Redesigning a two-helix minibinder against a Sesamum cytochrome

Target sequence, cytochrome from Sesamum (possibly one domain of it): MGAESKVFTHSQVSAHNTSEDCWVIINAKVYNVTNYLNDHPGGDEVLLAAAGKDASEEFEDVGHGSAARLMLDEFYVGEIDPSIKLAMKIGDTTLGPIKERKVEVDK
Starting binder sequence, 68 residues: QNNMSLKIKIAILTLILIMLRILFRRLKRALKNGGGEYAKEIRAFIKEVEREMKNAEEKLKEAKAKAQ

Backbone model:
């Protein structure tokens, strides 16, 4: 049973970069974490470093358990457009054939 | 090397700790209300949340030290 997923561009997400309107991108998913800023004075200054940005590498680097993932899912608002992500990867890294075609985002 | 990436790590660890503290409070409230048939499972989950909080706190301390 899925809710409808909204699809955003990076530009749309990056506009949500203030303490009153704070979104982050983690693993192509978009989360509105604004309400956490209101519950933790001083946390807003720290969290603004990630506001409107892709924090996927940092999220995976620090590691996390299932409880943090469960809570994060509560604030899900949509996803980054997979077509744009693929196009950026082709133009940014290689133009030739990819040595190994891993289709983790095959759809 | 990359101060922005380290600042983002600190932000993410802070977010994780905030989320875990909210969940911890919710689970404690559920136990205070009796927990019902699920009291044992709630206690086990509280232990898991505490473990995750301790790990994130250690990593946050490490990240802040690197930012110095």
């Amino acid at each position: 049973m899925g809710a409808e997923s909204k699809v955003f561009t990076h530009s749309q997400v990056s506009a949500h970069n203030t303490s009153e309107d704070c979104w982050v991108i983690i693993n192509a998913k978009v989360y509105n974490v604004t309400n956490y800023l209101n519950d933790h004075p001083g946390g807003d200054e720290v969290l603004l470093a990630a506001a409107g940005k892709d924090a996927s590498e940092e999220f995976e680097d620090v590691g996390h358990g299932s409880a943090a993932r469960l809570m994060l899912d509560e604030f899900y608002v949509g996803e980054i457009d997979p077509s744009i992500k693929l196009a950026m990867k082709i133009g940014d890294t290689t133009l030739g054939p990819i040595k190994e075609r891993k289709v983790e985002v095959d759809k | 090397q990359n101060n922005m990436s380290l600042k983002i790590k600190i932000a993410i660890l802070t977010l994780i700790l905030i989320m875990l503290r909210i969940l911890f409070r919710r689970l404690k409230r559920a136990l205070k209300n009796g927990g019902g048939e699920y009291a044992k499972e709630i206690r086990a989950f509280i232990k898991e949340v505490e473990r995750e909080m301790k790990n994130a706190e250690e990593k946050l301390k490490e990240a802040k030290a690197k930012a110095q």

The binding site on the target is built mostly from helices and the loops between them. It mixes greasy side chains (V46, L47, F59, V62, L70, M71) with small alanines (A49, A50, A67, A68), acidic residues (D39, E58, D61, E74) and two histidines (H40, H64). The binder meets it with two helices. Helix 1 supplies most of the contacts, from S5 to R26, with a largely hydrophobic face and two basic residues, K9 and R26, paired with D61 and E74. Helix 2 adds F45, E52 and K59. The structures here are computed models, and every binding effect described is likewise a computed prediction, not a measurement. Each step below changes the current lead, which is replaced only when a variant is predicted to be better.

Step 1 tests K7I/I8A, two neighbours near the start of helix 1. Predicted affinity falls, and the starting design remains the current lead. I8 lies against A50, A55 and E58 of the target; A8 keeps only the contact with E58. Residue 7 touches A49 lightly before and after. The binder's S5 also loses its hydrogen bond to E58. The smaller side chain at position 8 probably leaves part of the hydrophobic surface uncovered, though the pair was not separated.

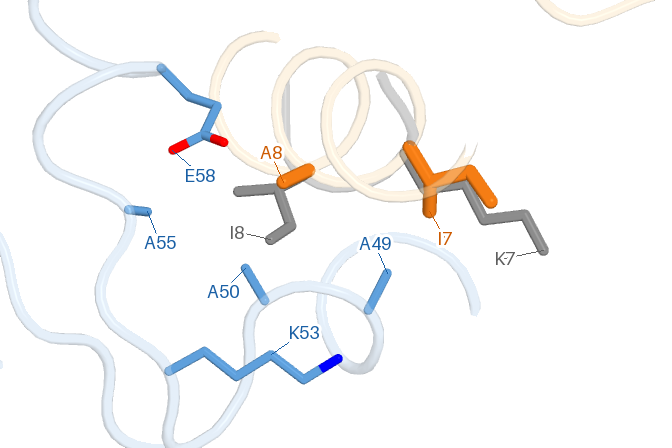
Close-up of K7I/I8A near A49, A50, K53, A55 and E58, with the old side chains gray, the new ones orange and the target's residues blue. In every panel, a dashed line is a polar contact in that particular model; the description keeps to bonds found in a majority of the models.

Step 2 tests I16S, in the middle of helix 1. The variant scores above the current lead in the predictions and replaces it, so S16 is carried forward. I16 rests against F59 and A68 of the target. S16 gives up both contacts and forms a hydrogen bond to H64 instead. A plausible reading is that a small polar side chain suits the neighbourhood of this histidine better than a greasy one does.

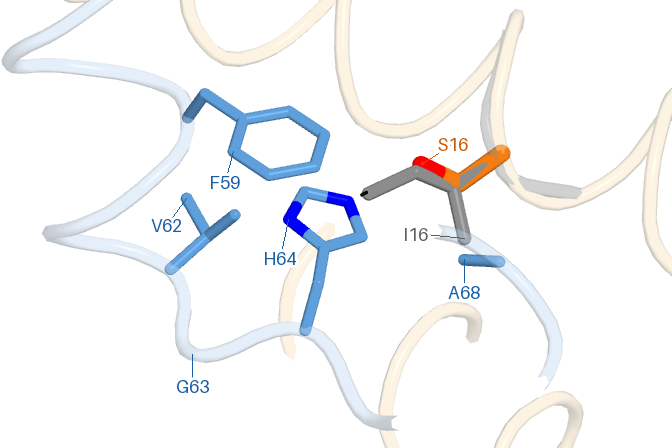
Close-up of I16S, with target residues F59, V62, G63, H64 and A68.

Step 3 tests E52M, on helix 2. This mutation is predicted to be strongly deleterious, and the lead stays as it was. E52 lies against G65 and A67, and its side chain hydrogen-bonds to the target backbone at S66, A67 and A68. M52 keeps only the contact with A67. On helix 1, L20 loses A68 and L23 loses A67, while I12 gains H64. Methionine is similar in length but has no charge and cannot replace those hydrogen bonds, which likely accounts for much of the drop.

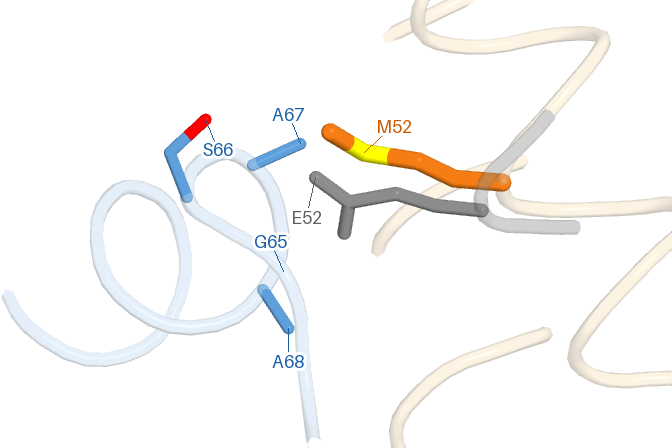
Close-up of E52M, with target residues G65, S66, A67 and A68.

Step 4 tests I12Y, on helix 1. Predicted affinity is much lower, and the mutation is not kept. I12 sits against A55 and F59 of the target. Y12 holds both and adds I26 and A50, so the direct contacts grow rather than shrink. Elsewhere, the binder's F45 loses L70. The larger, partly polar ring may fit poorly among these hydrophobic neighbours, but the contacts alone do not explain so large a fall.

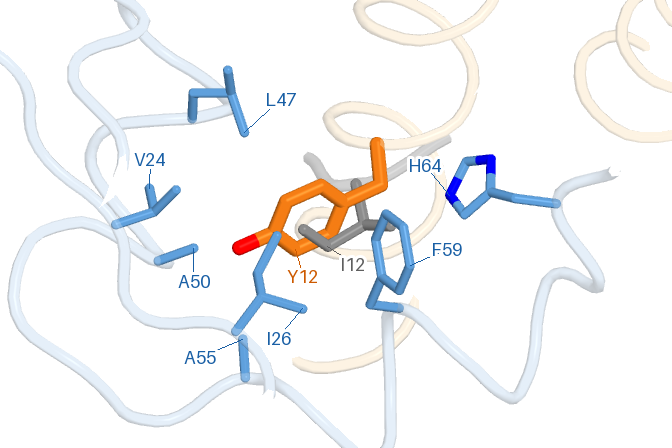
Close-up of I12Y, with target residues V24, I26, L47, A50, A55, F59 and H64.

Step 5 tests F45Y/E52V, both on helix 2. The double mutant scores far below the current lead in the predictions and is dropped. V52 loses every hydrogen bond that E52 makes to the target backbone and is left with a slight touch on H64. Y45 now only brushes A67 and L70, where F45 lies firmly against them. K9 also loses V62, and L20 loses A68. Valine is short and uncharged, so the lost hydrogen bonds probably matter, but this step cannot divide the blame between the two changes.

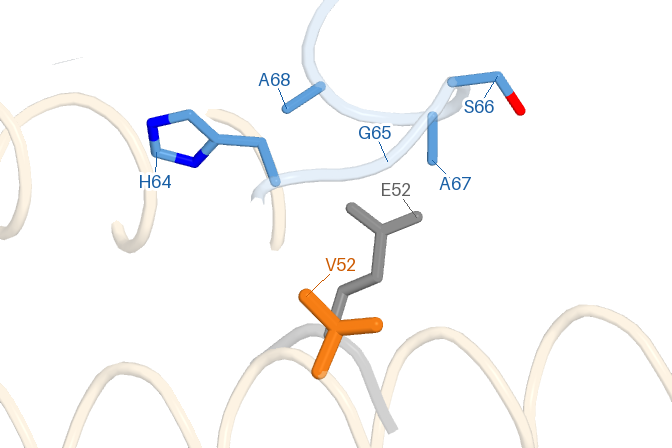
Close-up of E52V, with target residues H64, G65, S66, A67 and A68.

Step 6 tests I12M/K59L, one change on each helix. Together they are predicted to be neutral, and the current lead is retained. M12 keeps the contacts of I12 with A55 and F59. At position 59, the lysine side chain hydrogen-bonds to the backbone of V62 and lies against that residue; L59 only grazes it. Methionine is flexible and hydrophobic, which may be why it is accepted at position 12. The loss at position 59 carries no visible penalty in this pairing, although one change could be masking the other.

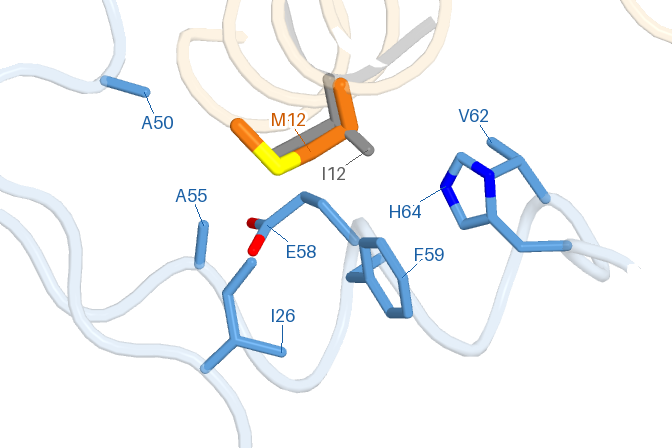
Close-up of I12M, with target residues I26, A50, A55, E58, F59, V62 and H64.

Step 7 tests E52Q, on helix 2. Predicted affinity falls, and E52 stays in the lead. Q52 is nearly the same size as glutamate but uncharged. In the model it makes only a light contact with A67, without the hydrogen bonds to the backbone of S66, A67 and A68. L20 also loses A68, and F45 loses L70. Because size barely changes here, the negative charge of the glutamate appears to matter for holding this stretch of backbone.

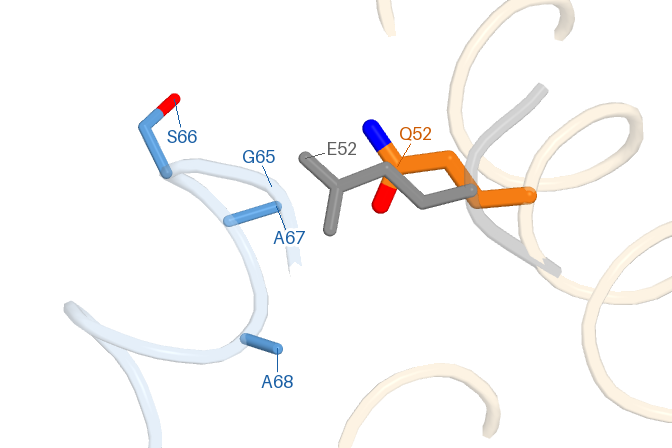
Close-up of E52Q, with target residues G65, S66, A67 and A68.

Step 8 tests I12V/I22L, both on helix 1. The predictions put the double mutant level with the current lead, which is therefore unchanged. V12 keeps F59 but no longer reaches A55, while L22 holds the same two target residues as I22, namely Y36 and M71. All of these side chains are aliphatic and close in size, a likely reason for the small effect.

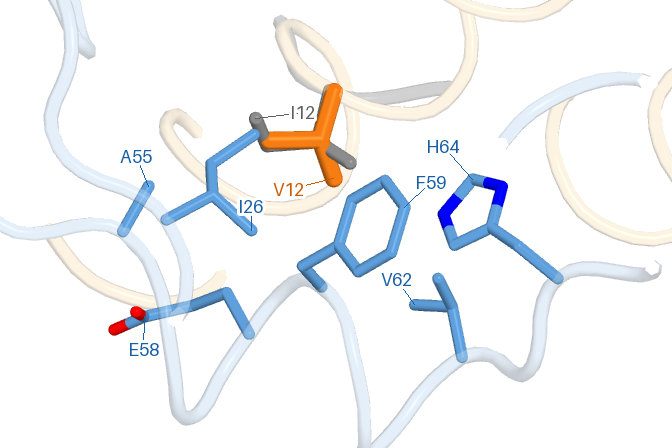
Close-up of I12V, with target residues I26, A55, E58, F59, V62 and H64.

Step 9 tests E48Q/A63V, both on helix 2. This pair is predicted to be beneficial, and both mutations join the lead. E48 makes only slight contact with S66 of the target; Q48 forms a hydrogen bond to it. Residue 63 does not settle against the target as either alanine or valine. The neutral amide of glutamine may pair more readily with the serine, but the two changes were tested together, so the gain cannot be assigned to Q48 with certainty.

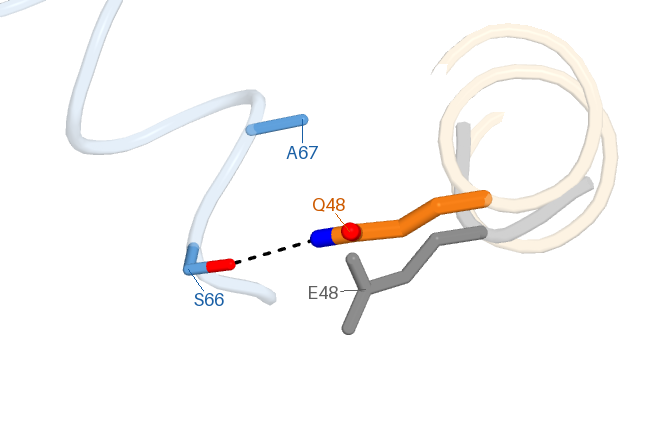
Close-up of E48Q, with target residues S66 and A67.

Step 10 tests I22R, on helix 1. Predicted affinity is essentially unchanged, and I22 is kept. R22 still lies against Y36 and M71 and adds a salt bridge with D39 of the target. A new pairing of opposite charges might be expected to help, yet no gain appears. Swapping a greasy side chain for a charged one may carry a cost that cancels the benefit.

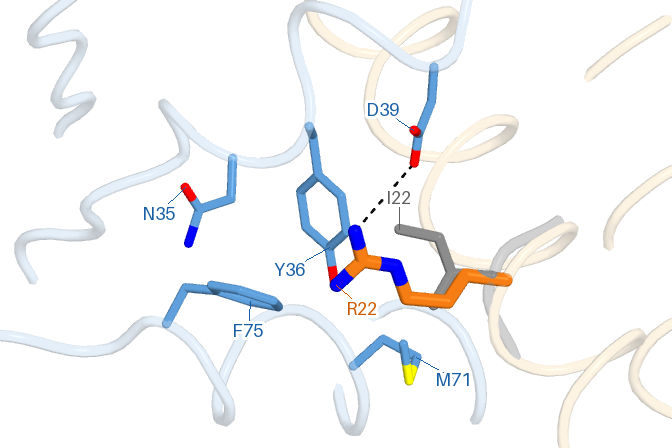
Close-up of I22R, with target residues N35, Y36, D39, M71 and F75.

Step 11 tests I18W, on helix 1. The variant has higher predicted affinity than the current lead and takes its place, so W18 is carried forward. I18 touches Y36 and H40. W18 keeps both, adds N35 and F75, and forms a hydrogen bond to D39. In exchange, A11 loses V46 and I22 loses Y36. The broad aromatic side chain, which also has a polar N-H group, probably suits a patch that combines aromatic residues with an acid.

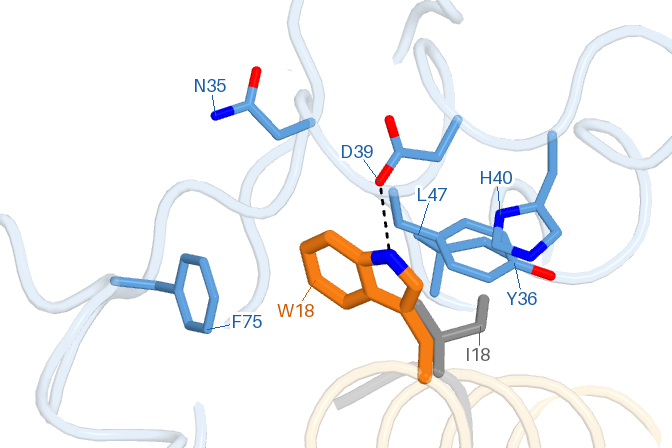
Close-up of I18W, with target residues N35, Y36, D39, H40, L47 and F75.

Step 12 tests K9A/E52D, one change on each helix. The pair is predicted to be strongly deleterious and is not adopted. A9 keeps E58 but loses D61, including the salt bridge, and V62. D52 retains the negative charge on a shorter side chain; it only skims G65 and A67 and makes none of the backbone hydrogen bonds. The bond from Q48 to S66 disappears as well. Aspartate is probably too short to do the work of glutamate here, but the lysine was lost at the same time, so the fall belongs to the pair.

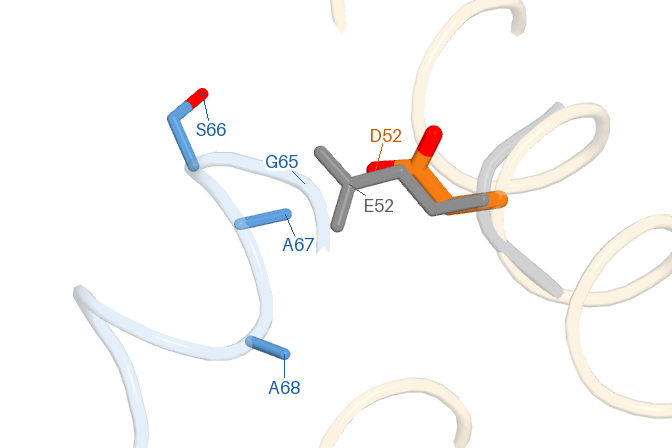
Close-up of E52D, with target residues G65, S66, A67 and A68.

Step 13 tests A11K, on helix 1. Predicted affinity drops sharply, and A11 remains. The alanine rests against L47. K11 leaves that residue, contacts G43 and V46, and hydrogen-bonds through its side chain to the backbone of G43. Nearby contacts rearrange: I8 and I12 both lose A55, and T14 exchanges its contact with V46 for a hydrogen bond to Y36. A long, charged side chain seems too bulky for this close position, and its new hydrogen bond does not make up for the disturbance.

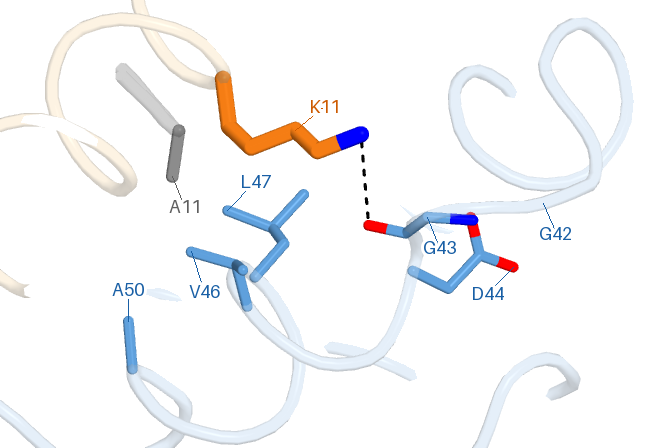
Close-up of A11K, with target residues G42, G43, D44, V46, L47 and A50.

Step 14 tests M4L/K9V, both on helix 1. The double mutant scores below the current lead in the predictions, which stands. L4 touches A49 and K53 as lightly as M4 does. V9 keeps E58 but loses V62 and the salt bridge with D61, while K59 gains a hydrogen bond to the backbone of V62. Losing a positive charge beside two acidic residues is a reasonable suspect, although the two mutations were not tested apart.

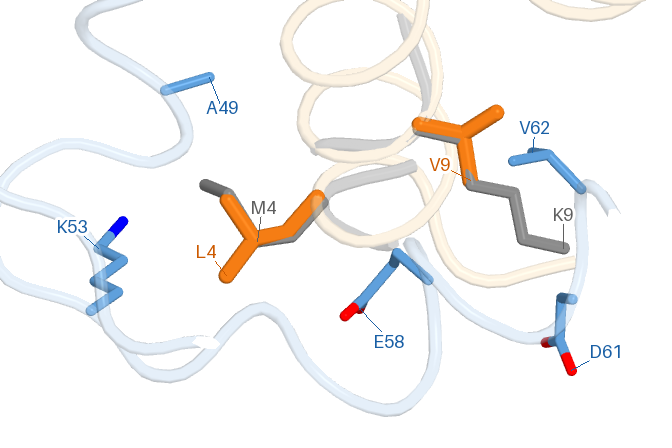
Close-up of M4L/K9V, with target residues A49, K53, E58, D61 and V62.

Step 15 tests E52H, on helix 2. This mutation is predicted to be strongly deleterious, and E52 is retained. H52 still lies against G65 but loses A67 and all the hydrogen bonds to the backbone of S66, A67 and A68. A histidine ring has neither the shape nor the negative charge of glutamate, which probably explains why it fails to replace it.

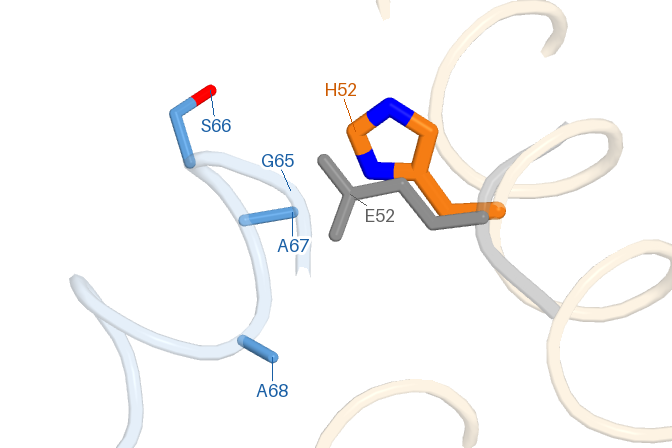
Close-up of E52H, with target residues G65, S66, A67 and A68.

Step 16 tests M19F/R26K, both on helix 1. Predicted affinity is far lower, and neither mutation is kept. F19 holds M71 and F75 but loses L72. K26 no longer engages the target, so the salt bridge between R26 and E74 is gone, even though lysine is also positively charged. W18 loses N35 and its hydrogen bond to D39, T14 loses V46, and A11 gains V46. The stiffer ring at 19 and the shorter reach at 26 could each contribute, and the test does not separate them.

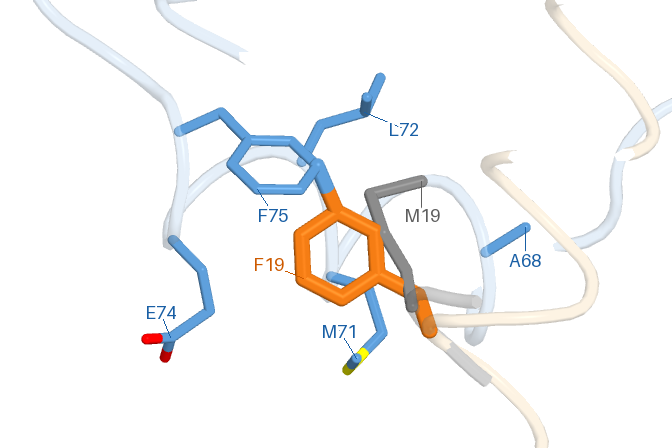
Close-up of M19F, with target residues A68, M71, L72, E74 and F75.

Step 17 tests K9E/F45Y, one change on each helix. The pair is predicted to be neutral, and the lead is unchanged. E9 keeps E58 and V62 but replaces the salt bridge to D61 with a like charge close by. Y45 keeps A67 and loses L70, while A11 gains V46. Like charges would normally be expected to hurt, and the contacts do not show why they do not here.

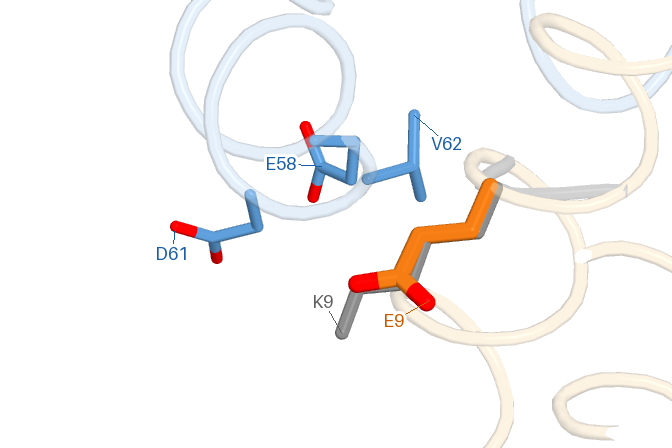
Close-up of K9E, with target residues E58, D61 and V62.

The best design overall is the one reached at step 11, which carries I16S, I18W, E48Q and A63V. Its predicted affinity is far higher than that of the starting design, and its interface is modelled with confidence.

Final binder sequence: QNNMSLKIKIAILTLSLWMLRILFRRLKRALKNGGGEYAKEIRAFIKQVEREMKNAEEKLKEVKAKAQ

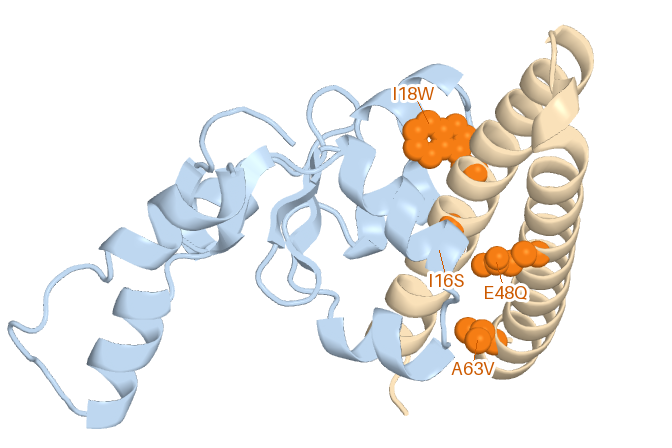
The whole final complex, with the target pale blue, the binder pale orange and the side chains that differ from the start shown as orange spheres.

Taken together, the predictions favor a binder that keeps a glutamate at position 52, facing the backbone of S66, A67 and A68. Methionine, glutamine and histidine each lower predicted affinity when tested alone, and valine and aspartate do so within pairs. No substitute keeps the hydrogen bonds, which suggests that both the negative charge and the length of glutamate matter.

On helix 1, the predictions favor a broad aromatic side chain at position 18, where W18 covers N35, Y36, H40 and F75 and reaches D39. They favor a small polar one at position 16, beside H64. Position 12 wants a medium-sized aliphatic side chain against F59: isoleucine serves, methionine and valine are tolerated within neutral pairs, and tyrosine is strongly disfavored. Position 11 should stay small, since lysine there is costly. Position 22 is more forgiving, accepting arginine alone and leucine within a pair.

Other lessons are less certain. Q48, near S66, looks useful but arrived together with V63. Keeping I8, M19 and R26 is prudent, since each was changed only within a pair that lowered predicted affinity. K9 pairs sensibly with D61, yet its replacements give mixed results, so its value remains open. F45Y appears in one poor pair and one neutral pair, so tyrosine may be acceptable there. Above all, the predictions advise against giving up the hydrogen bonds of E52 for greasy contact, against crowding position 11, and against assuming that an added hydrogen bond or salt bridge will improve binding by itself.